# Designing a minibinder for a Brachyspira pulli tetratricopeptide repeat protein

Target, a tetratricopeptide repeat protein from Brachyspira pulli (possibly a single domain of it): MKEIDNSFINNSNDDLLEQGKLYYKDDNYEEAIIYFKNASELFPNNFDNWYWLGRSYNNNGNYEEAIRCLKKAVELKDNDWNNWYFLGTAYSLNDNYEEAVKCFKKVKELNPNSEDFYK

Starting binder: MSEKELLKEKVKERLKFYKGLREELKKSDDERDKQFAKILEIAIQILEKHFEEGDSEEYLDLAADIVLRFLEN

Predicted complex (target, then binder):
Amino acid sequence: MKEIDNSFINNSNDDLLEQGKLYYKDDNYEEAIIYFKNASELFPNNFDNWYWLGRSYNNNGNYEEAIRCLKKAVELKDNDWNNWYFLGTAYSLNDNYEEAVKCFKKVKELNPNSEDFYK
Amino acid sequence: MSEKELLKEKVKERLKFYKGLREELKKSDDERDKQFAKILEIAIQILEKHFEEGDSEEYLDLAADIVLRFLEN
């Protein structure tokens, strides 16, 4: 565990997200969680922090944590279908069928043409 | 054959495909495959729950959208 060494943090939300995403892309979700959690604590009103934290928890098998984070992301920005989609996947992975379906219906409401997604 | 009957055949084919794939993914040791199997379970339940209603096109599209977005992410 890394107690965040604040002497090297430049207060940039973008730097924390960038580092977390590098670990995320490398499938190192435990390390990604550290960076995204720090970002969420320092900048709690930026939905991106909660979104990436939640996705990292999903991939790390921490489904209840993922739900909590992604609920916060949709709270902060409820018109982004990506937030709803990953909340739905978190509910799915946690065996919460009814909640998952509600989320996926919201995804279709916000992005109703699946052909626009990509063929 | 009516458009409604053709749609029901589409749903049956999709269910058969998703169920077969789910069973293969369940055999895998890969965590991503296990997650995909759980996503397929949701898609399967959507199609089965709404099959009798005869308004399956919306739910066929919903199930497909769920699966395709998982594969893209």
């Amino acid at each position: 565990m890394k107690e965040i060494d604040n002497s090297f943090i430049n207060n940039s939300n973008d730097d924390l997200l960038e580092q977390g995403k590098l670990y995320y892309k490398d499938d190192n979700y435990e390390e990604a969680i550290i960076y995204f959690k720090n970002a969420s604590e320092l900048f709690p009103n930026n939905f991106d922090n909660w979104y990436w934290l939640g996705r990292s928890y999903n991939n790390n098998g921490n489904y209840e944590e993922a739900i909590r984070c992604l609920k916060k992301a949709v709270e902060l920005k409820d018109n982004d279908w990506n937030n709803w989609y990953f909340l739905g996947t978190a509910y799915s992975l946690n065996d919460n069928y009814e909640e998952a379906v509600k989320c996926f219906k919201k995804v279709k409401e916000l992005n109703p043409n699946s052909e626009d997604f990509y063929k | 054959m009516s458009e409604k009957e053709l749609l029901k055949e589409k749903v049956k084919e999709r269910l058969k495909f998703y169920k077969g794939l789910r069973e293969e993914l369940k055999k895998s040791d890969d965590e991503r495959d296990k997650q995909f199997a759980k996503i397929l379970e949701i898609a399967i339940q959507i199609l089965e729950k709404h099959f009798e209603e005869g308004d399956s096109e919306e739910y066929l599209d919903l199930a497909a959208d769920i699966v395709l977005r998982f594969l893209e992410n």

Every structure and outcome here is a computer prediction, and none is a laboratory measurement.

## Binder helices 3 and 1

What happens when Y59E, D61E, L62V and L68M are made together in binder helix 3?

Prediction: The variant comes out behind the starting design, which remains the current lead. Binder Leu62 originally rests against target Phe104, Lys105 and Lys108, while the other edited residues only graze the target. The variant cannot be placed reliably. A shorter valine may leave a gap, but the combination hides which edit matters.

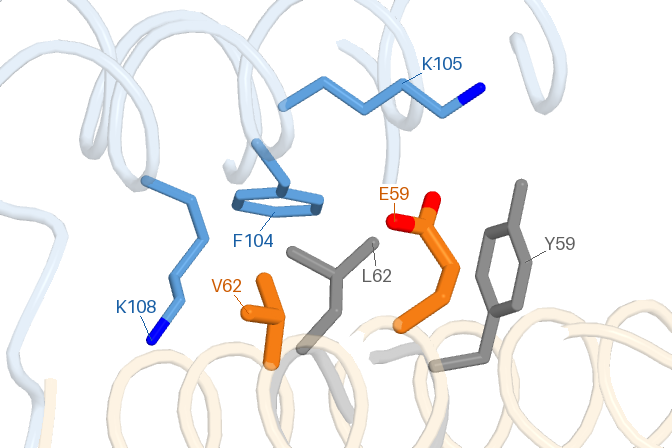
L62V and Y59E, laid onto the earlier design's pose near target Phe104, Lys105 and Lys108, with old side chains gray, new ones orange and target residues blue. Only one of the repeated predictions is pictured each time, with dashes for its possible hydrogen bonds; some don't hold up in repeat predictions, and the text doesn't count them.

How does the binder fare with R14Y in helix 1 and E41Q in helix 2?

Prediction: The effect is positive, and this variant becomes the current lead. Binder Arg14 had no lasting contact, whereas Tyr14 lies against target Tyr118, which binder Leu60 now also reaches. Position 41 makes no steady contact before or after. Aromatic packing is a plausible explanation, although neither edit is tested alone.

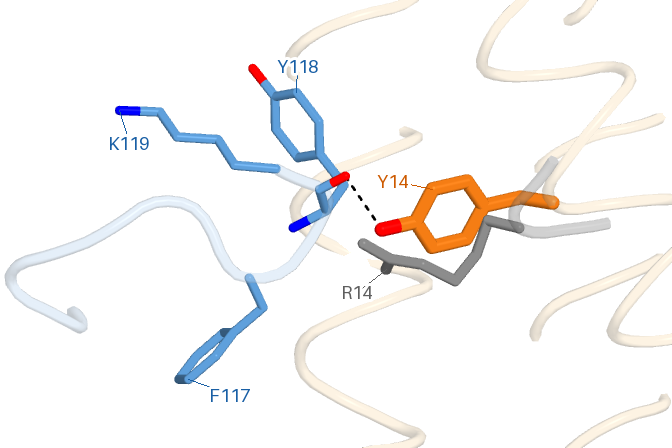
R14Y beside target Phe117, Tyr118 and Lys119.

## The middle of binder helix 2

What does I42V do to the current lead?

Prediction: The two come out about level, so the edit is not kept. Binder Val42 touches target Ser92, Tyr97 and Phe104, just as isoleucine does. Contacts from binder Ile46 to target Tyr97 and binder Ala64 to target Phe117 disappear without evident cost. The site seems to accept either branched, nonpolar side chain.

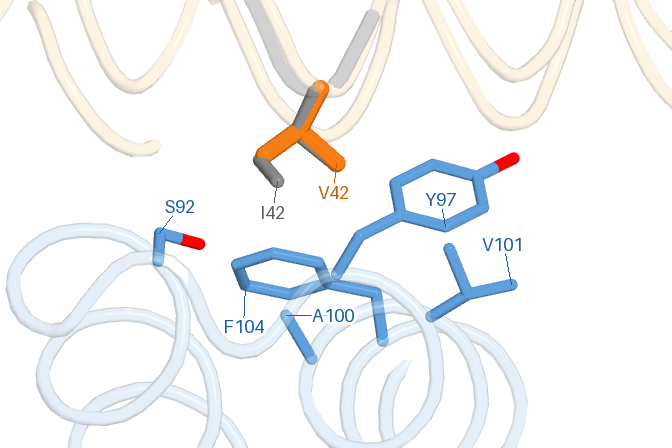
I42V among target Ser92, Tyr97, Val101 and Phe104.

What about I42H at the same position?

Prediction: The variant comes out far behind and is set aside. Where binder Ile42 fits among target Ser92, Tyr97 and Phe104, histidine yields no dependable pose. Since valine is tolerated, the likely problem is putting a broader, polar ring into a largely nonpolar site.

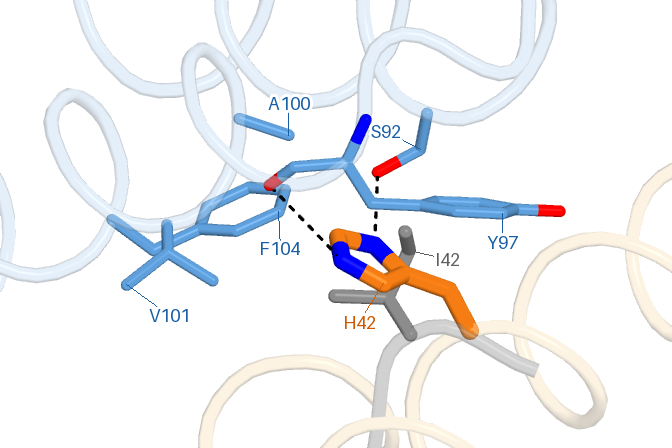
I42H among target Ser92, Tyr97, Val101 and Phe104.

How does K38F, one turn earlier in the helix, compare?

Prediction: The effect is strongly negative, and Lys38 stays. This binder lysine lies along target Leu93 and forms a salt bridge with target Asp95. With phenylalanine, the binder's placement becomes uncertain. A rigid, uncharged ring probably cannot replace a flexible chain that offers both a greasy stem and a polar tip.

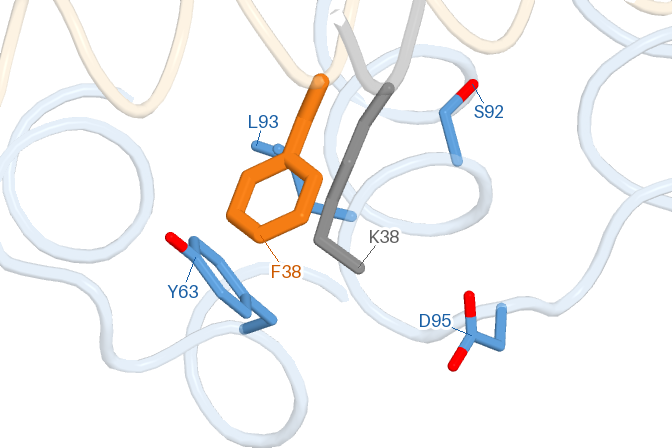
K38F near target Tyr63, Leu93 and Asp95.

## Binder helix 3 and the start of helix 2

What follows from L62F in helix 3?

Prediction: This variant falls far behind the current lead and is dropped. Binder Leu62 nestles against target Phe104 and Lys105, but no reliable complex emerges with phenylalanine. Both side chains are hydrophobic, so size or shape is the likelier issue: the ring may crowd this surface.

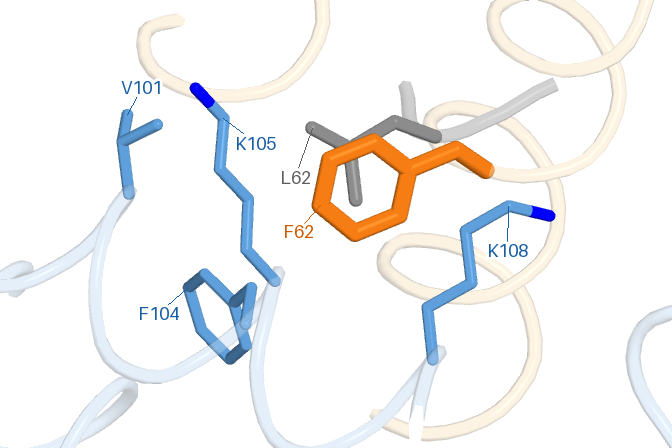
L62F beside target Val101, Phe104, Lys105 and Lys108.

What happens with I66M and F70Y, further along helix 3?

Prediction: The effect is large and negative, so neither edit is retained. In the current lead, binder Ile66 touches target Phe104, and the backbone of binder Phe70 hydrogen-bonds to target Tyr85. The variant has no trustworthy pose. Methionine's extra length or tyrosine's added hydroxyl could disturb the fit, but their effects cannot be separated.

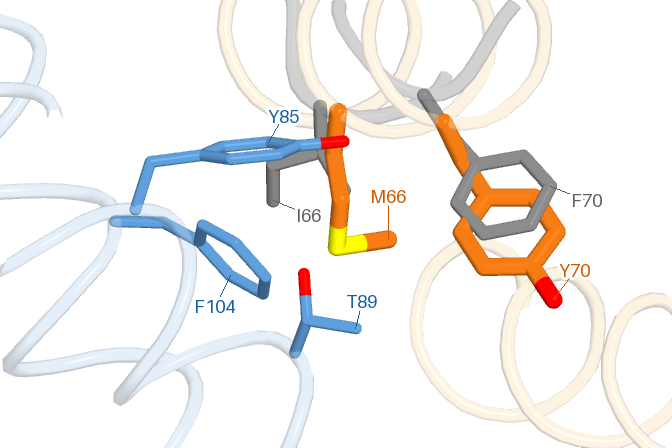
I66M and F70Y near target Tyr85, Thr89 and Phe104.

What does E31N do at the start of helix 2?

Prediction: The variant comes out ahead and becomes the current lead. Binder Glu31 only brushes target Tyr63, whereas Asn31 hydrogen-bonds to the backbone of target Asn59. An amide can donate a hydrogen bond to a backbone carbonyl, which a charged glutamate cannot, and that may explain the gain.

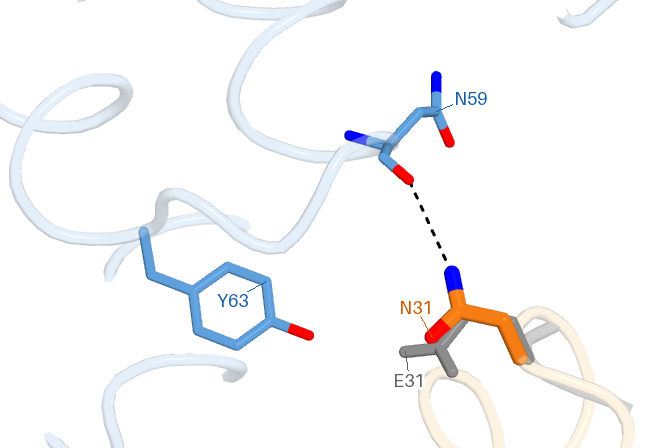
E31N beside target Asn59 and Tyr63.

How do L7A in helix 1 and L60T, D65E and F70I in helix 3 fare together?

Prediction: They leave the variant far behind, and the current lead stands. Before the edits, binder Leu60 leans on target Tyr118, which binder Leu7 skims. Binder Asp65 meets target Lys108, and the Phe70 backbone bonds to target Tyr85. Afterwards, no arrangement is convincing. Shrinking several hydrophobic residues may remove support, though no single edit can be blamed.

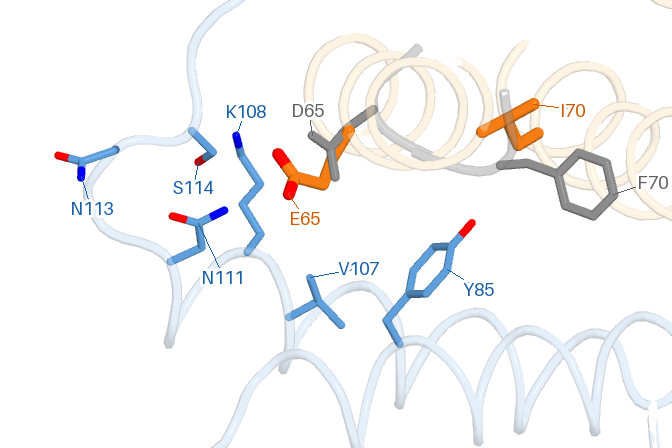
D65E and F70I near target Tyr85, Val107, Lys108 and Ser114.

What is the result of combining K38R, D61E, L62F and F70Y?

Prediction: The effect is strongly negative, and the set is discarded. In the current lead, binder Lys38 and Asp61 form salt bridges with target Asp95 and Lys108, respectively. The edits preserve those charges, yet the variant finds no reliable position. L62F caused a large setback by itself and could account for this one, which says little about its companions.

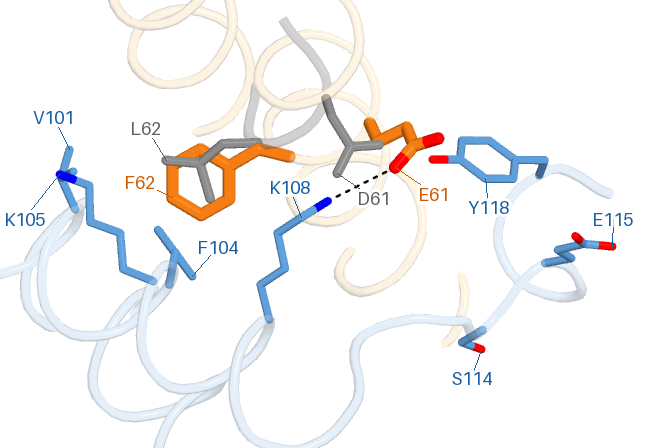
L62F and D61E near target Phe104, Lys105, Lys108 and Tyr118.

How does helix 3 respond to L60F, D61S, R69S and E72I?

Prediction: The variant comes out far behind and is not adopted. Binder Arg69 had stretched across target Trp81, Tyr85 and Val107 and hydrogen-bonded to target Asn111, whereas Ser69 reaches only Tyr85. Binder Ser61 trades the salt bridge with target Lys108 for a hydrogen bond. Position 60 still touches target Tyr118, and position 72 remains unengaged.

New contacts from binder Lys38 and Tyr59 apparently do not compensate. Losing arginine's reach is a plausible cause, but it is not isolated.

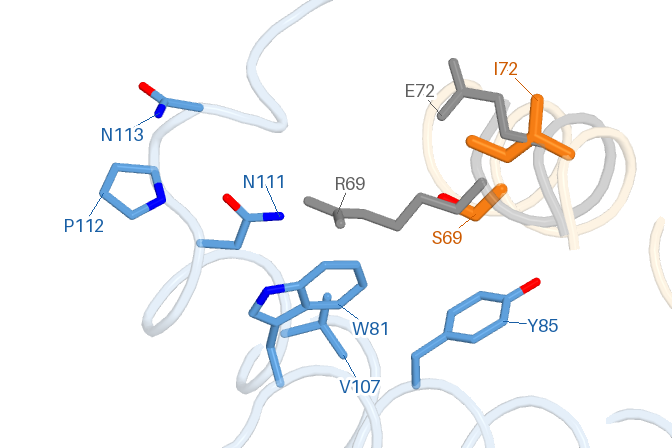
R69S and E72I near target Trp81, Tyr85, Val107 and Asn111.

## Along binder helix 2 and around target Tyr118

What does I46L, late in helix 2, change?

Prediction: The effect is positive, and Leu46 joins the current lead. Binder Ile46 touches target Tyr97 and Val101, while leucine keeps only Val101. Elsewhere, the backbone of binder Arg69 gains a hydrogen bond to target Tyr85. Leucine may seat the binder better and generally suits helices, but the local contacts alone do not explain the gain.

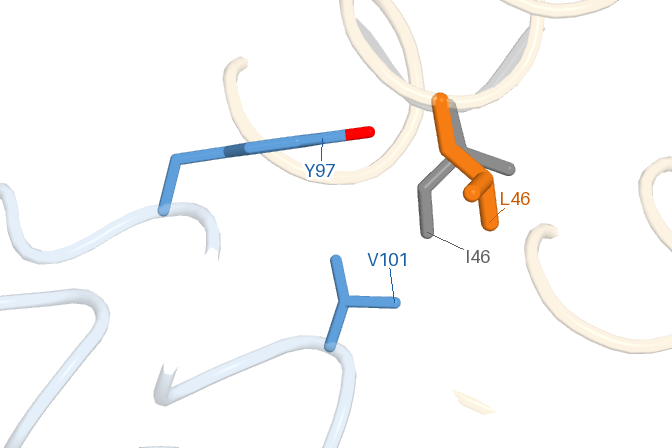
I46L beside target Tyr97 and Val101.

What about K49R, a turn further on?

Prediction: The variant comes out behind, so lysine is retained. Binder Lys49 forms a salt bridge with target Glu98, whereas arginine settles against target Tyr97 instead. The bond from the binder's Arg69 backbone to target Tyr85 also goes. Keeping the charge is apparently insufficient when the side chain no longer meets its partner.

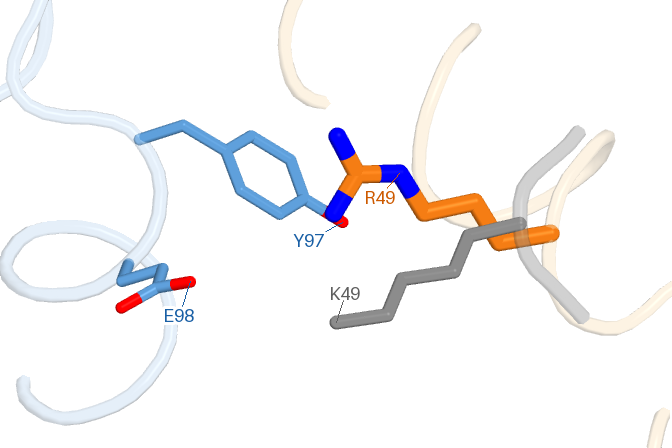
K49R beside target Tyr97 and Glu98.

What happens with K10F in helix 1 and E57G, D61N and L68F in helix 3?

Prediction: The effect is negative, leaving the current lead unchanged. Binder Lys10 and Glu57 had hydrogen-bonded to target Tyr118, with Glu57 also pairing with target Lys119. Phe10 makes no lasting contact, and Gly57 scarcely reaches Tyr118.

Binder Asn61 gains hydrogen bonds to the target backbone at Phe117 and Tyr118 but gives up the salt bridge to Lys108. Binder Phe68 loses leucine's contact with target Phe117. Together, the losses seem to outweigh the gains.

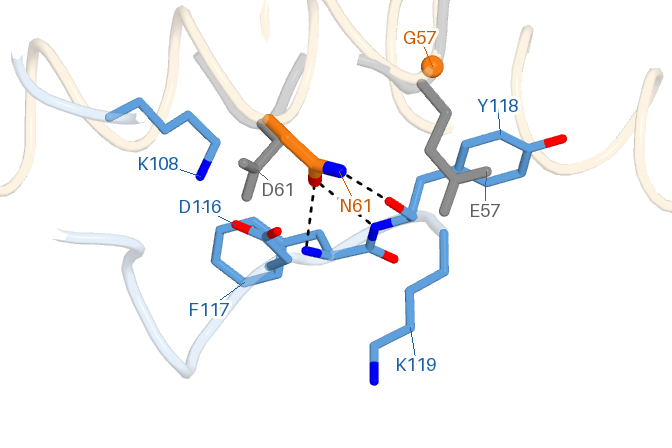
D61N and E57G near target Lys108, Phe117, Tyr118 and Lys119.

How do K38R, I42V and Q45N in helix 2 fare alongside I66V in helix 3?

Prediction: The variant comes out ahead and becomes the current lead, with a shifted pose. Binder Arg38 keeps lysine's contact with target Leu93 and exchanges the Asp95 salt bridge for hydrogen bonds to target Asn59. Binder Val42 moves from target Tyr97 toward Thr89, Leu93 and Phe104, staying against Ser92. Binder Asn45 still touches target Tyr97 and adds hydrogen bonds to Ser92.

Binder Val66 retains target Phe104 and adds packing and a backbone hydrogen bond with Tyr85. Binder Gln35 switches its hydrogen bond from target Asn58 to Tyr29. Shorter side chains may let the helices settle differently. I42V alone was neutral on an earlier design, and no individual edit can take the credit.

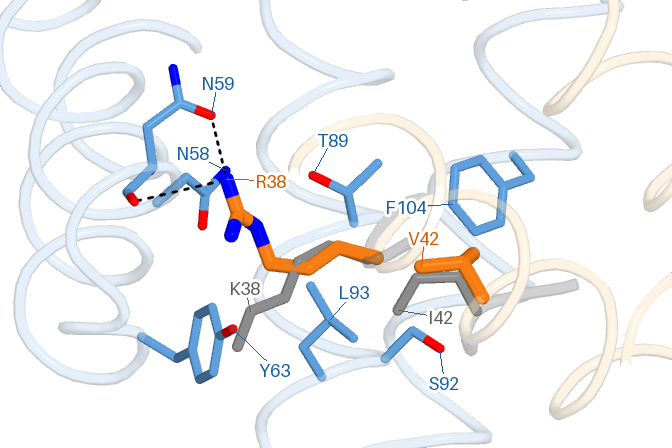
I42V and K38R near target Asn59, Thr89, Ser92, Leu93 and Phe104, with the old binder laid onto the new pose.

What does L46A do in this pose?

Prediction: The effect is large and negative, so Leu46 stays. This binder leucine now rests on target Phe104, while alanine makes no stable contact. Binder Val42 also loses target Thr89 and Phe104, and binder Asn45 loses its bond to the Ser92 side chain. New contacts with target Phe117 and Tyr118 do not make up for this. Leucine's bulk probably supports the neighboring interactions.

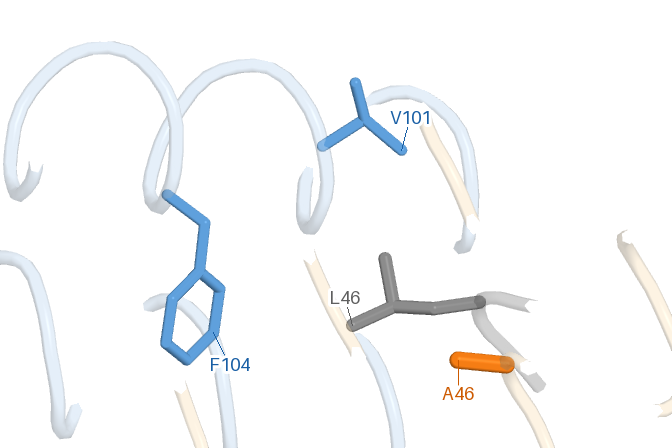
L46A beside target Val101 and Phe104.

## The whole interface

The best design carries R14Y, E31N, K38R, E41Q, I42V, Q45N, I46L and I66V. It comes out far ahead of the start in the prediction, with a confidently modelled interface.

Final binder: MSEKELLKEKVKEYLKFYKGLREELKKSDDNRDKQFARILQVAINLLEKHFEEGDSEEYLDLAADVVLRFLEN

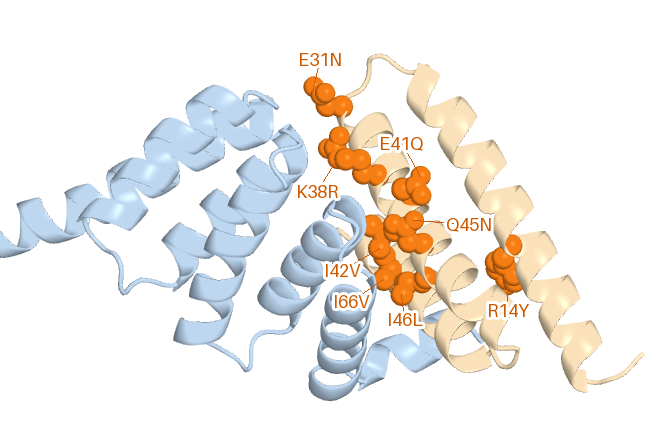
The final complex, with the target pale blue, the binder pale orange and side chains that differ from the start as orange spheres.

The predictions favor a core of aliphatic side chains around target Phe104: valine or isoleucine at binder positions 42 and 66, and leucine at 46 and 62.

Around that core, they favor polar residues that reach specific partners. Binder Gln35, Arg38 and Asn45 hydrogen-bond to target Tyr29, Asn59 and Ser92, respectively, and binder Glu58 pairs with target Lys105. Binder Arg69 spans target Trp81, Tyr85 and Val107 while bonding to Asn111 and Ser114. Asparagine is preferred over glutamate at binder position 31, though it ends up against target Asp27. Binder Tyr14 arrived with a gain but is not among the final contacts.

The predictions argue most strongly against rings at binder positions 38, 42 and 62 and alanine at 46, and also against arginine at 49. Shortening Arg69 or stripping contacts around target Tyr118 looks risky too, although that evidence comes only from combined edits.